The starting design is an antibody Fv directed at a MucR family transcriptional regulator from Desulfovibrio. It sits against a short helix of the target and the strands and loops beside it. The structures and binding outcomes described here all come from computation, and none has been measured.

Target sequence: MDDYLKEALEIARAQAGVRVMTEDQIATFIQKLAQSIRSVAEGEVSFDGDSAELVEEARKSIKEKSVTCLECGKTFKILTKRHLAGHGLDMASYKEKWGLKKDVPLVCKSLQRERRRKMKDMRLWEKRRKAK

Starting design: VH: EVQLQESGPSLVKPSQTLSLTCSVTGDSITSQGWSWIRKFPGNKLEYMGYITKDGGASYHPSLKSRISITRDTSKNQHYLQLSSVTTEDTATYYCANIDLDYWGEGTLVTVSA VL: DIVLTQSPATLSVTPGDSVSLSCRASQSVDKLLHWYQQKSHESPRLLIKYADTLESGIPSRFSGSGSGTDFTLSINSVETEDFGMYFCQQIEEDPDTFGGGTKLEIK

Computed backbone of the complex, before any changes:
């Protein structure tokens, strides 16, 4: 077995609990990862292209009614600091590990929209009060 | 199905160390974090602390000088030790997962001379 | 520490009554408040997460509401199996804290 493929399989195994991928998607992930490891080892390519795909997969963990913890696959409406602490992480280190932006709320999309709507209504109320 | 069971002595003398075991079945203790909670007479609940899936522990500040949470992954058990106990440590002790959606049956520990 | 104050301390009702239990936080906990039920000689059982999200397997007669500092657990048409202790828990700020509980008992 190709040494780079072995390393890719070990990284894929370490991702236990990730269940958003079909068999074909998993196979593609392993092959891309092995090629990226080979390219880095041989000095031909930077790692940045595959980072964009991992960031997109991490963003898919935040869904309409749930947020999936990428460490364990468990689903929540709000991914809390206590749950992440069980993995030895905080909000910032979890987002950094999985390539999420610092300002991304770890909250399902429906609750994010509810929070944004409440903030918009509060700003409109404040504008009316000031304008009077 | 994840199940948790507390075990240990039901009577401990003041100044001794309270030692309890949580046995987990149905899942590996390396799959998530695990908690200890106690309920005092009068129904007051206190979150005592947790151990991470990697074995790191964190404790309630009021207990930090007296508490230790450890584990043995080969036995699939995690442990609570509380040193220098007084009668005020009399409580029912529960183990649970970090998210508190699975609880053990609880074990009453009485601290009495 | 965030103090959670539950009221009333005891609520005496007849099966079939609808009831509401209050939990008030000393500072905002947003929606990071859970509700637990504990019957005699049993362990606490998670009922509601995030103030209003019913846990899987919990009967629909239970509901929760609130955000910030004021929270309510409602039981529509109390059944005999519902008698026991009810606790709220905040998970906004370490250390986690619990309310003092409300005892729901038969009148």
């Amino acid at each position: 077995m190709d040494d780079y493929l072995k390393e890719a399989l070990e990284i894929a195994r370490a991702q236990a609990g990730v269940r958003v991928m079909t068999e074909d998607q998993i196979a593609t992930f392993i092959q891309k990862l092995a090629q990226s490891i080979r390219s880095v080892a041989e000095g031909e390519v930077s790692f940045d292209g595959d980072s964009a795909e991992l960031v997109e997969e991490a963003r898919k963990s935040i869904k309409e009614k749930s947020v999936t913890c990428l460490e364990c696959g468990k689903t929540f409406k709000i991914l809390t600091k206590r749950h992440l602490a069980g993995h030895g992480l905080d909000m910032a280190s979890y987002k950094e590990k999985w390539g999420l932006k610092k300002d991304v709320p770890l909250v399902c999309k429906s609750l994010q929209r509810e929070r944004r709507r409440k903030m918009k209504d509060m700003r409109l109320w404040e504008k009316r009060r000031k304008a009077k | 199905e994840v199940q948790l069971q507390e075990s240990g002595p039901s009577l401990v003398k003041p100044s001794q160390t309270l030692s309890l075991t949580c046995s987990v079945t149905g899942d590996s203790i390396t799959s998530q974090g695990w908690s200890w909670i106690r309920k005092f007479p009068g129904n007051k609940l206190e979150y005592m602390g947790y151990i991470t899936k990697d074995g790191g522990a964190s404790y309630h500040p009021s207990l930090k000088s007296r508490i230790s949470i450890t584990r043995d992954t080969s036995k699939n058990q995690h442990y609570l030790q509380l040193s220098s106990v007084t009668t005020e440590d009399t409580a029912t002790y529960y183990c649970a997962n970090i998210d508190l959606d699975y609880w053990g049956e609880g074990t009453l520990v009485t601290v009495s001379a | 520490d965030i103090v959670l104050t539950q009221s009333p301390a005891t609520l005496s009702v007849t099966p079939g009554d609808s009831v509401s239990l209050s939990c008030r936080a000393s500072q905002s906990v947003d929606k990071l408040l859970h509700w637990y039920q504990q019957k005699s000689h049993e362990s606490p059982r998670l009922l509601i997460k995030y103030a209003d999200t019913l846990e899987s397997g919990i009967p629909s007669r239970f509901s929760g509401s609130g955000s910030g500092t004021d929270f309510t657990l409602s039981i529509n048409s109390v059944e005999t199996e519902d008698f026991g202790m009810y606790f709220c828990q905040q998970i906004e700020e370490d250390p986690d804290t619990f309310g003092g509980g409300t005892k729901l008992e038969i009148k």

Numbering runs sequentially along each chain, not by an antibody scheme. On the target's helix, Arg82 forms salt bridges with light-chain Asp94 and Asp96, while heavy-chain Tyr47, Tyr50 and Ile98 pack around it. Heavy-chain Asp99 and Asp101 pair with target Lys74, and heavy-chain Lys53 with target Glu71. The light-chain CDR-L2 lies along target Phe76, Lys77 and Ile78, and light-chain Asp30 reaches target Arg115 on another helix.

Each variant is compared with the parent, meaning the best design so far.

## Heavy-chain position 33

Heavy-chain Gly33, in CDR-H1, just grazes target Gly86. What happens when p.Gly33Ala adds a methyl group?

Prediction: The variant comes out far behind, with no reliable pose from which to read contacts. The helix may approach too closely to leave room for a side chain, or the loop may need a backbone shape that glycine adopts most easily.

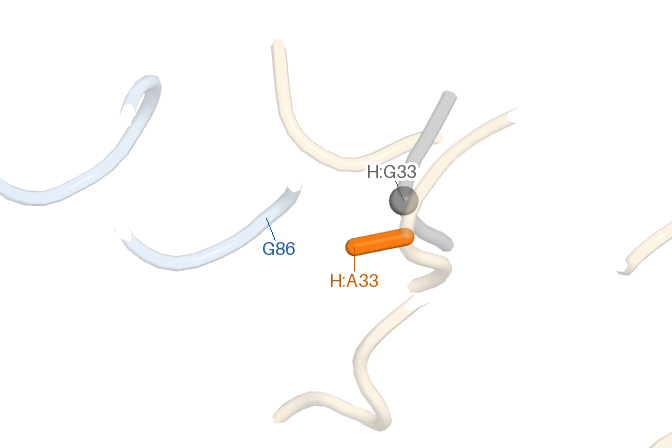
Heavy-chain p.Gly33Ala beside target Gly86, with the old residue in gray, the new side chain in orange and the target in blue. In every panel, a dashed line is a polar contact in that particular model; the text follows the consensus of the predictions, so the two can differ.

## Light-chain positions 52 and 53

In CDR-L2, light-chain Asp52 has no consistent target contact, while Thr53 hydrogen-bonds to and packs against target Lys77. How does p.Asp52Phe + p.Thr53Asp fare?

Prediction: The pair comes out ahead and is carried forward. Phe52 packs on target Leu111, and Asp53 stays against Lys77 without the hydrogen bond. Light-chain Lys31 also ends up near target Lys118, a like charge. The new hydrophobic contact is a plausible source of the gain, but neither change is tested alone.

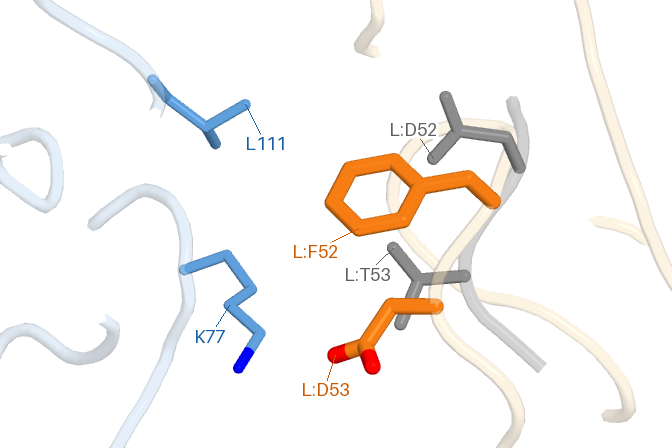
Light-chain p.Asp52Phe + p.Thr53Asp with target Lys77 and Leu111.

## Heavy-chain position 53

Heavy-chain Lys53, in CDR-H2, forms a salt bridge with target Glu71, packs on and hydrogen-bonds to His87, and bonds backbone to backbone with Gly86. What does shortening it with p.Lys53Ser do?

Prediction: This one falls behind the parent. Ser53 keeps the backbone bond and adds another hydrogen bond to the Gly86 backbone, as does heavy-chain Gly33. The Glu71 and His87 contacts disappear, however, which suggests that lysine's reach and charge are worth more than the new bonds.

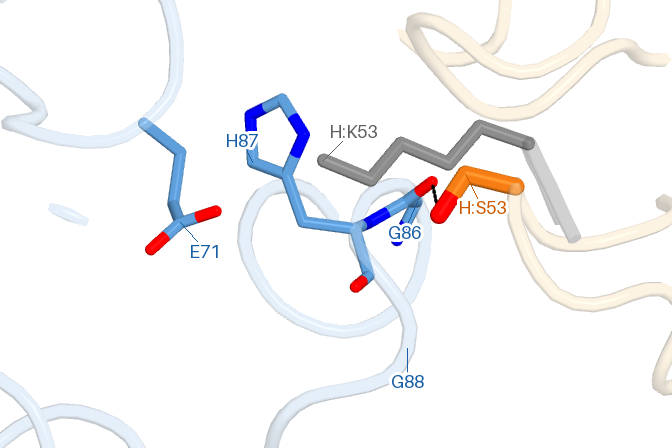
Heavy-chain p.Lys53Ser with target Glu71, Gly86, His87 and Gly88.

## Light-chain position 30

Light-chain Asp30, in CDR-L1, forms a salt bridge with target Arg115. With p.Asp30Leu, how does a hydrophobic side chain compare?

Prediction: The two designs finish about level, and the parent stays. Leu30 packs on target Leu111, Glu114 and Arg115, and the pose shifts. Elsewhere, gains include light-chain Ser28 packing on target Lys118 and heavy-chain Thr52 on Ala85. Meanwhile heavy-chain Lys53 loses its bonds to target Glu71 and His87, and heavy-chain Tyr47 its hydrogen bond to Arg82. Gains and losses appear to cancel.

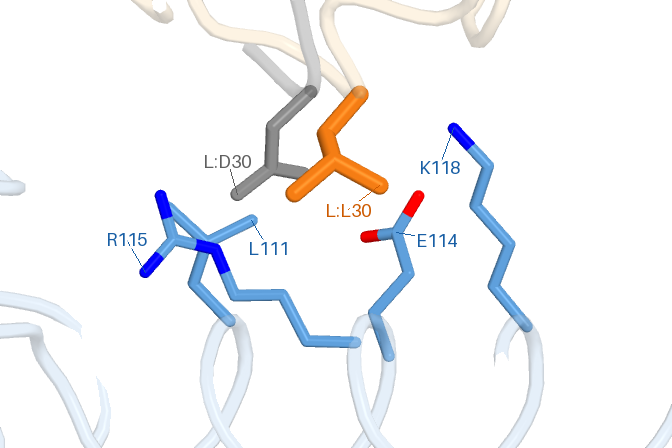
Light-chain p.Asp30Leu with target Leu111, Glu114, Arg115 and Lys118, the parent overlaid on the new pose.

## Heavy-chain positions 27 and 31

In CDR-H1, heavy-chain Asp27 makes no lasting contact with the target, and Ser31 only brushes target His87. Does p.Asp27Asn + p.Ser31Asp, which moves a negative charge along the loop, matter?

Prediction: Neither design pulls ahead, so the parent is kept. Asn27 remains uninvolved, and Asp31 brushes His87 as serine does. The moved charge seems to find no partner.

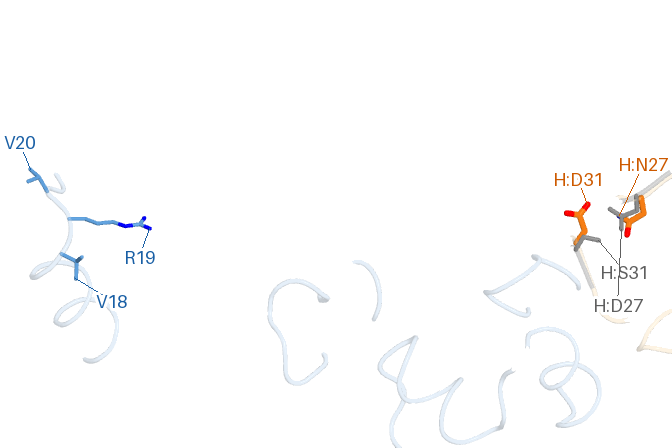
Heavy-chain p.Asp27Asn + p.Ser31Asp with target Val18, Arg19 and Val20.

## Heavy-chain position 99 and light-chain position 92

Heavy-chain Asp99, in CDR-H3, forms a salt bridge with target Lys74, hydrogen-bonds to His83 and packs on Phe76 and His83. Light-chain Glu92, in CDR-L3, is in marginal contact with target Lys81. What follows from heavy-chain p.Asp99Leu + light-chain p.Glu92Asn?

Prediction: The variant lands far behind, and its placement on the target is uncertain. Leucine can supply neither the salt bridge nor the hydrogen bond, making the loss of Asp99 the likelier cause. Still, the changes come together, and each removes a negative charge near a target lysine.

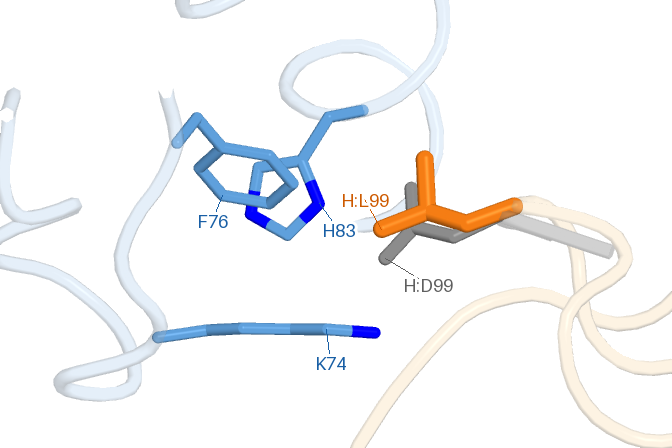
Heavy-chain p.Asp99Leu with target Lys74, Phe76 and His83, the variant overlaid on the parent's pose.

## Heavy-chain position 27

Heavy-chain Asp27 still has no steady partner on the target. What if p.Asp27Arg reverses its charge?

Prediction: The result is roughly a tie, and the change is not kept. Arg27 finds no steady partner either. With negative, neutral and positive residues faring alike, this position probably lies outside the working interface.

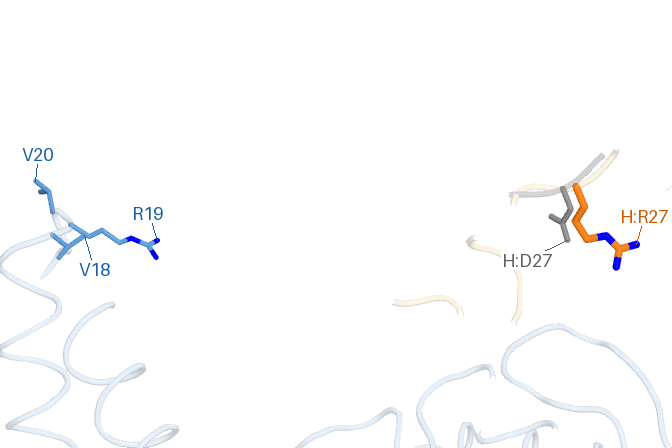
Heavy-chain p.Asp27Arg with target Val18, Arg19 and Val20.

## Heavy-chain position 101

Heavy-chain Asp101, in CDR-H3, joins Asp99 in pairing with Lys74 on a target strand. How does the polar but neutral p.Asp101Gln compare?

Prediction: It comes out behind. Gln101 makes only glancing contact with Lys74, and the salt bridge is gone. The charge here seems to count even with Asp99 still present.

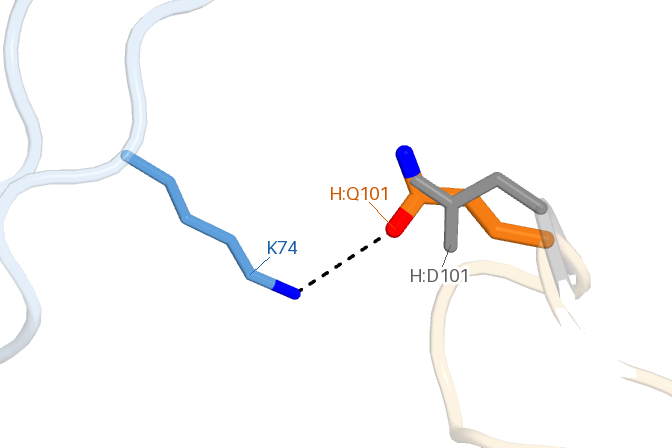
Heavy-chain p.Asp101Gln with target Lys74.

## Heavy-chain position 31

Heavy-chain Ser31 sits at the rim of the interface, lightly touching target His87. What does the long, positive side chain of p.Ser31Arg bring?

Prediction: The variant moves ahead and becomes the parent. Yet Arg31 touches His87 just as lightly, and light-chain Lys31 loses its packing on target Leu111. The contacts do not explain the gain.

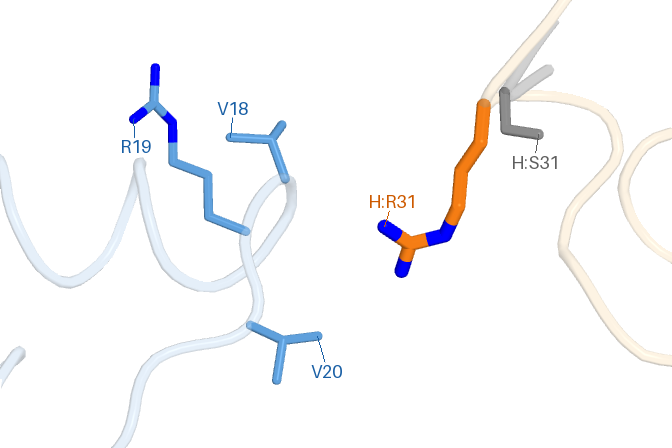
Heavy-chain p.Ser31Arg with target Val18, Arg19 and Val20.

## Light-chain position 50

Light-chain Tyr50, in CDR-L2, packs on target Lys77 and Ile78 and hydrogen-bonds to the Ile78 backbone. Where does p.Tyr50Ile, with neither ring nor hydroxyl, leave the design?

Prediction: Isoleucine comes out ahead and is carried forward. It packs on the same residues without the hydrogen bond. Light-chain Phe52 now also packs on target Lys77, while light-chain Leu32 loses contact with Ile78. The smaller side chain may let CDR-L2 settle more comfortably against the target loop.

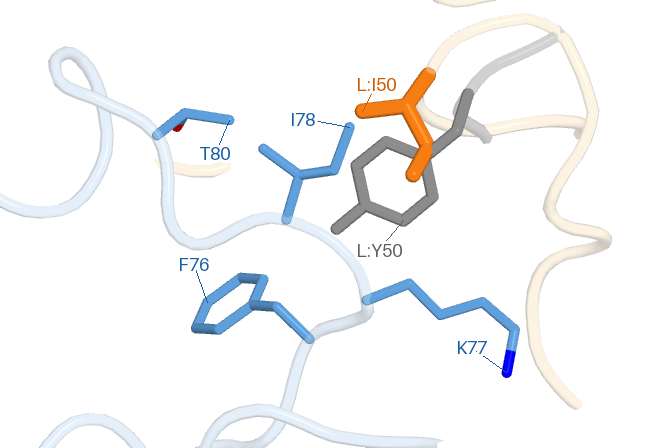
Light-chain p.Tyr50Ile with target Phe76, Lys77, Ile78 and Thr80.

## Heavy-chain position 101 again

The parent retains the salt bridge from heavy-chain Asp101 to target Lys74. What happens when p.Asp101Glu lengthens the side chain and keeps the charge?

Prediction: Variant and parent run about even, so aspartate stays. Glu101 preserves the salt bridge. Since the similarly sized glutamine falls behind, charge appears to matter more than length.

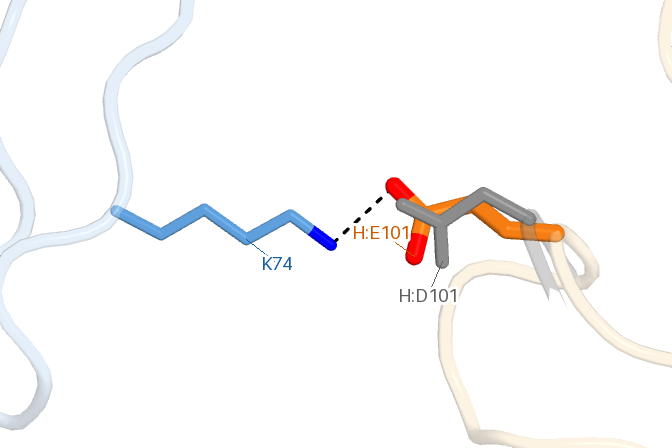
Heavy-chain p.Asp101Glu with target Lys74.

## Heavy-chain position 52

In the current parent, heavy-chain Thr52 of CDR-H2 packs on target Gly88. Does removing its methyl group with p.Thr52Ser make a difference?

Prediction: Little separates the two, and threonine remains. Ser52 packs on target Gly86 instead. Either small residue seems able to lie against this glycine-rich end of the helix.

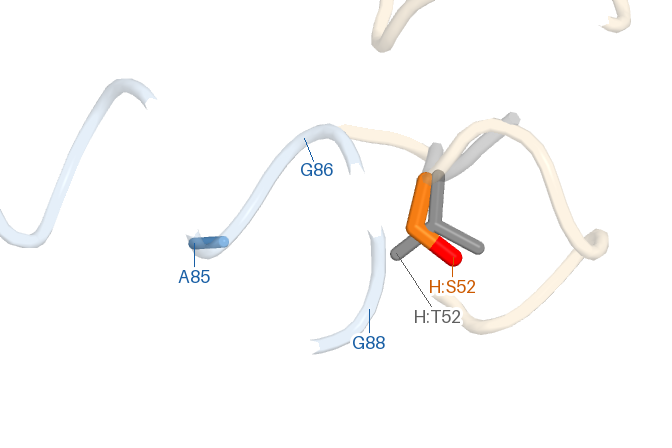
Heavy-chain p.Thr52Ser with target Ala85, Gly86 and Gly88.

## Heavy-chain position 33 again

Heavy-chain Gly33 still only skims target Gly86. How does p.Gly33Ser, which offers a hydroxyl, fare?

Prediction: The variant trails far behind the parent. Ser33 packs on Gly86 and hydrogen-bonds to its backbone, but heavy-chain Thr52 loses target Gly88, and heavy-chain Lys53 loses its salt bridge to Glu71. Together with the alanine result, this suggests that even a small side chain disturbs the fit, whatever local contacts it adds.

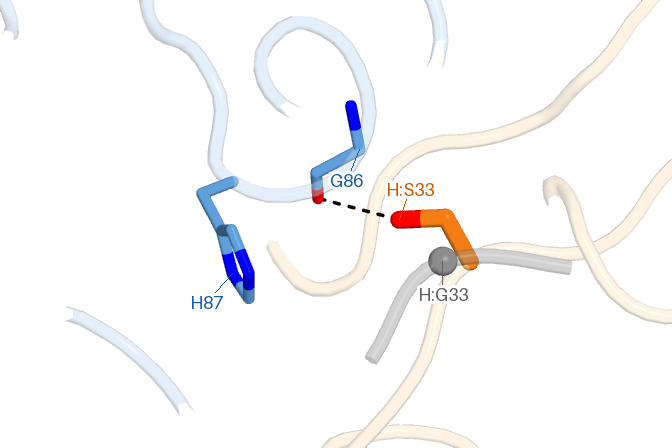
Heavy-chain p.Gly33Ser with target Gly86 and His87.

## Heavy-chain position 50

Heavy-chain Tyr50, in CDR-H2, packs on target Ala85. What is the effect of removing its hydroxyl with p.Tyr50Phe?

Prediction: The outcome is about the same, and the parent stands. Phe50 packs on target Arg82 as well as Ala85. The hydroxyl appears to contribute little.

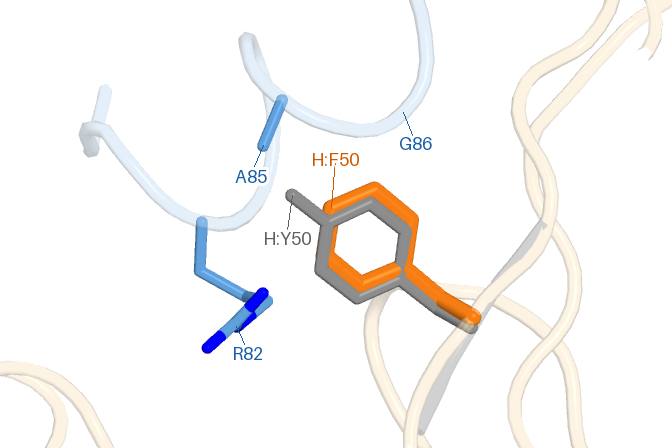
Heavy-chain p.Tyr50Phe with target Arg82, Ala85 and Gly86.

## The final design

The best design carries heavy-chain p.Ser31Arg and light-chain p.Tyr50Ile + p.Asp52Phe + p.Thr53Asp. It comes out far ahead of the start in the prediction, with a confidently modelled interface.

Final design: VH: EVQLQESGPSLVKPSQTLSLTCSVTGDSITRQGWSWIRKFPGNKLEYMGYITKDGGASYHPSLKSRISITRDTSKNQHYLQLSSVTTEDTATYYCANIDLDYWGEGTLVTVSA VL: DIVLTQSPATLSVTPGDSVSLSCRASQSVDKLLHWYQQKSHESPRLLIKIAFDLESGIPSRFSGSGSGTDFTLSINSVETEDFGMYFCQQIEEDPDTFGGGTKLEIK

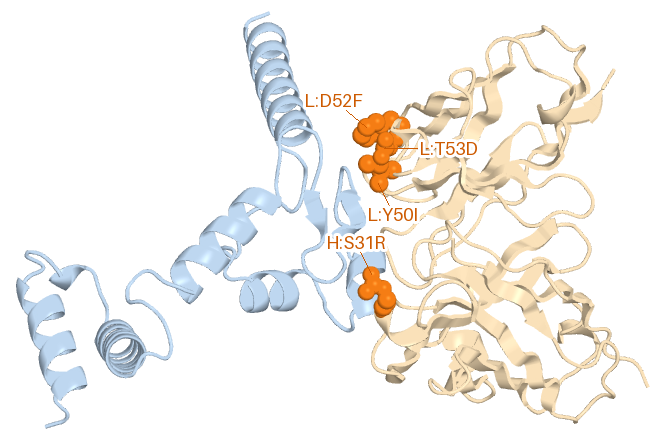
The whole final complex, with the target in pale blue, the binder in pale orange and the side chains that differ from the start as orange spheres.

## What this target wants

The predictions favor complementary charges around the target's helix and strands. Target Lys74 wants an acid at heavy-chain 101, either aspartate or glutamate, and probably Asp99 too. Target Glu71 and His87 suit the long, positive heavy-chain Lys53. Light-chain Asp94 and Asp96 hold target Arg82 in both the starting and final designs, though neither is varied.

Along target Lys77, Ile78 and Leu111, the predictions favor hydrophobic packing from light-chain Ile50 and Phe52, the latter tested only together with Asp53. Heavy-chain Arg31 is also favored, for unclear reasons. There is latitude at heavy-chain 27, for serine at heavy-chain 52, for phenylalanine at heavy-chain 50 and for leucine at light-chain 30.

The predictions argue against neutralizing the acids at target Lys74, against shortening heavy-chain Lys53 and against adding even a small side chain at heavy-chain 33, where glycine is strongly favored opposite target Gly86.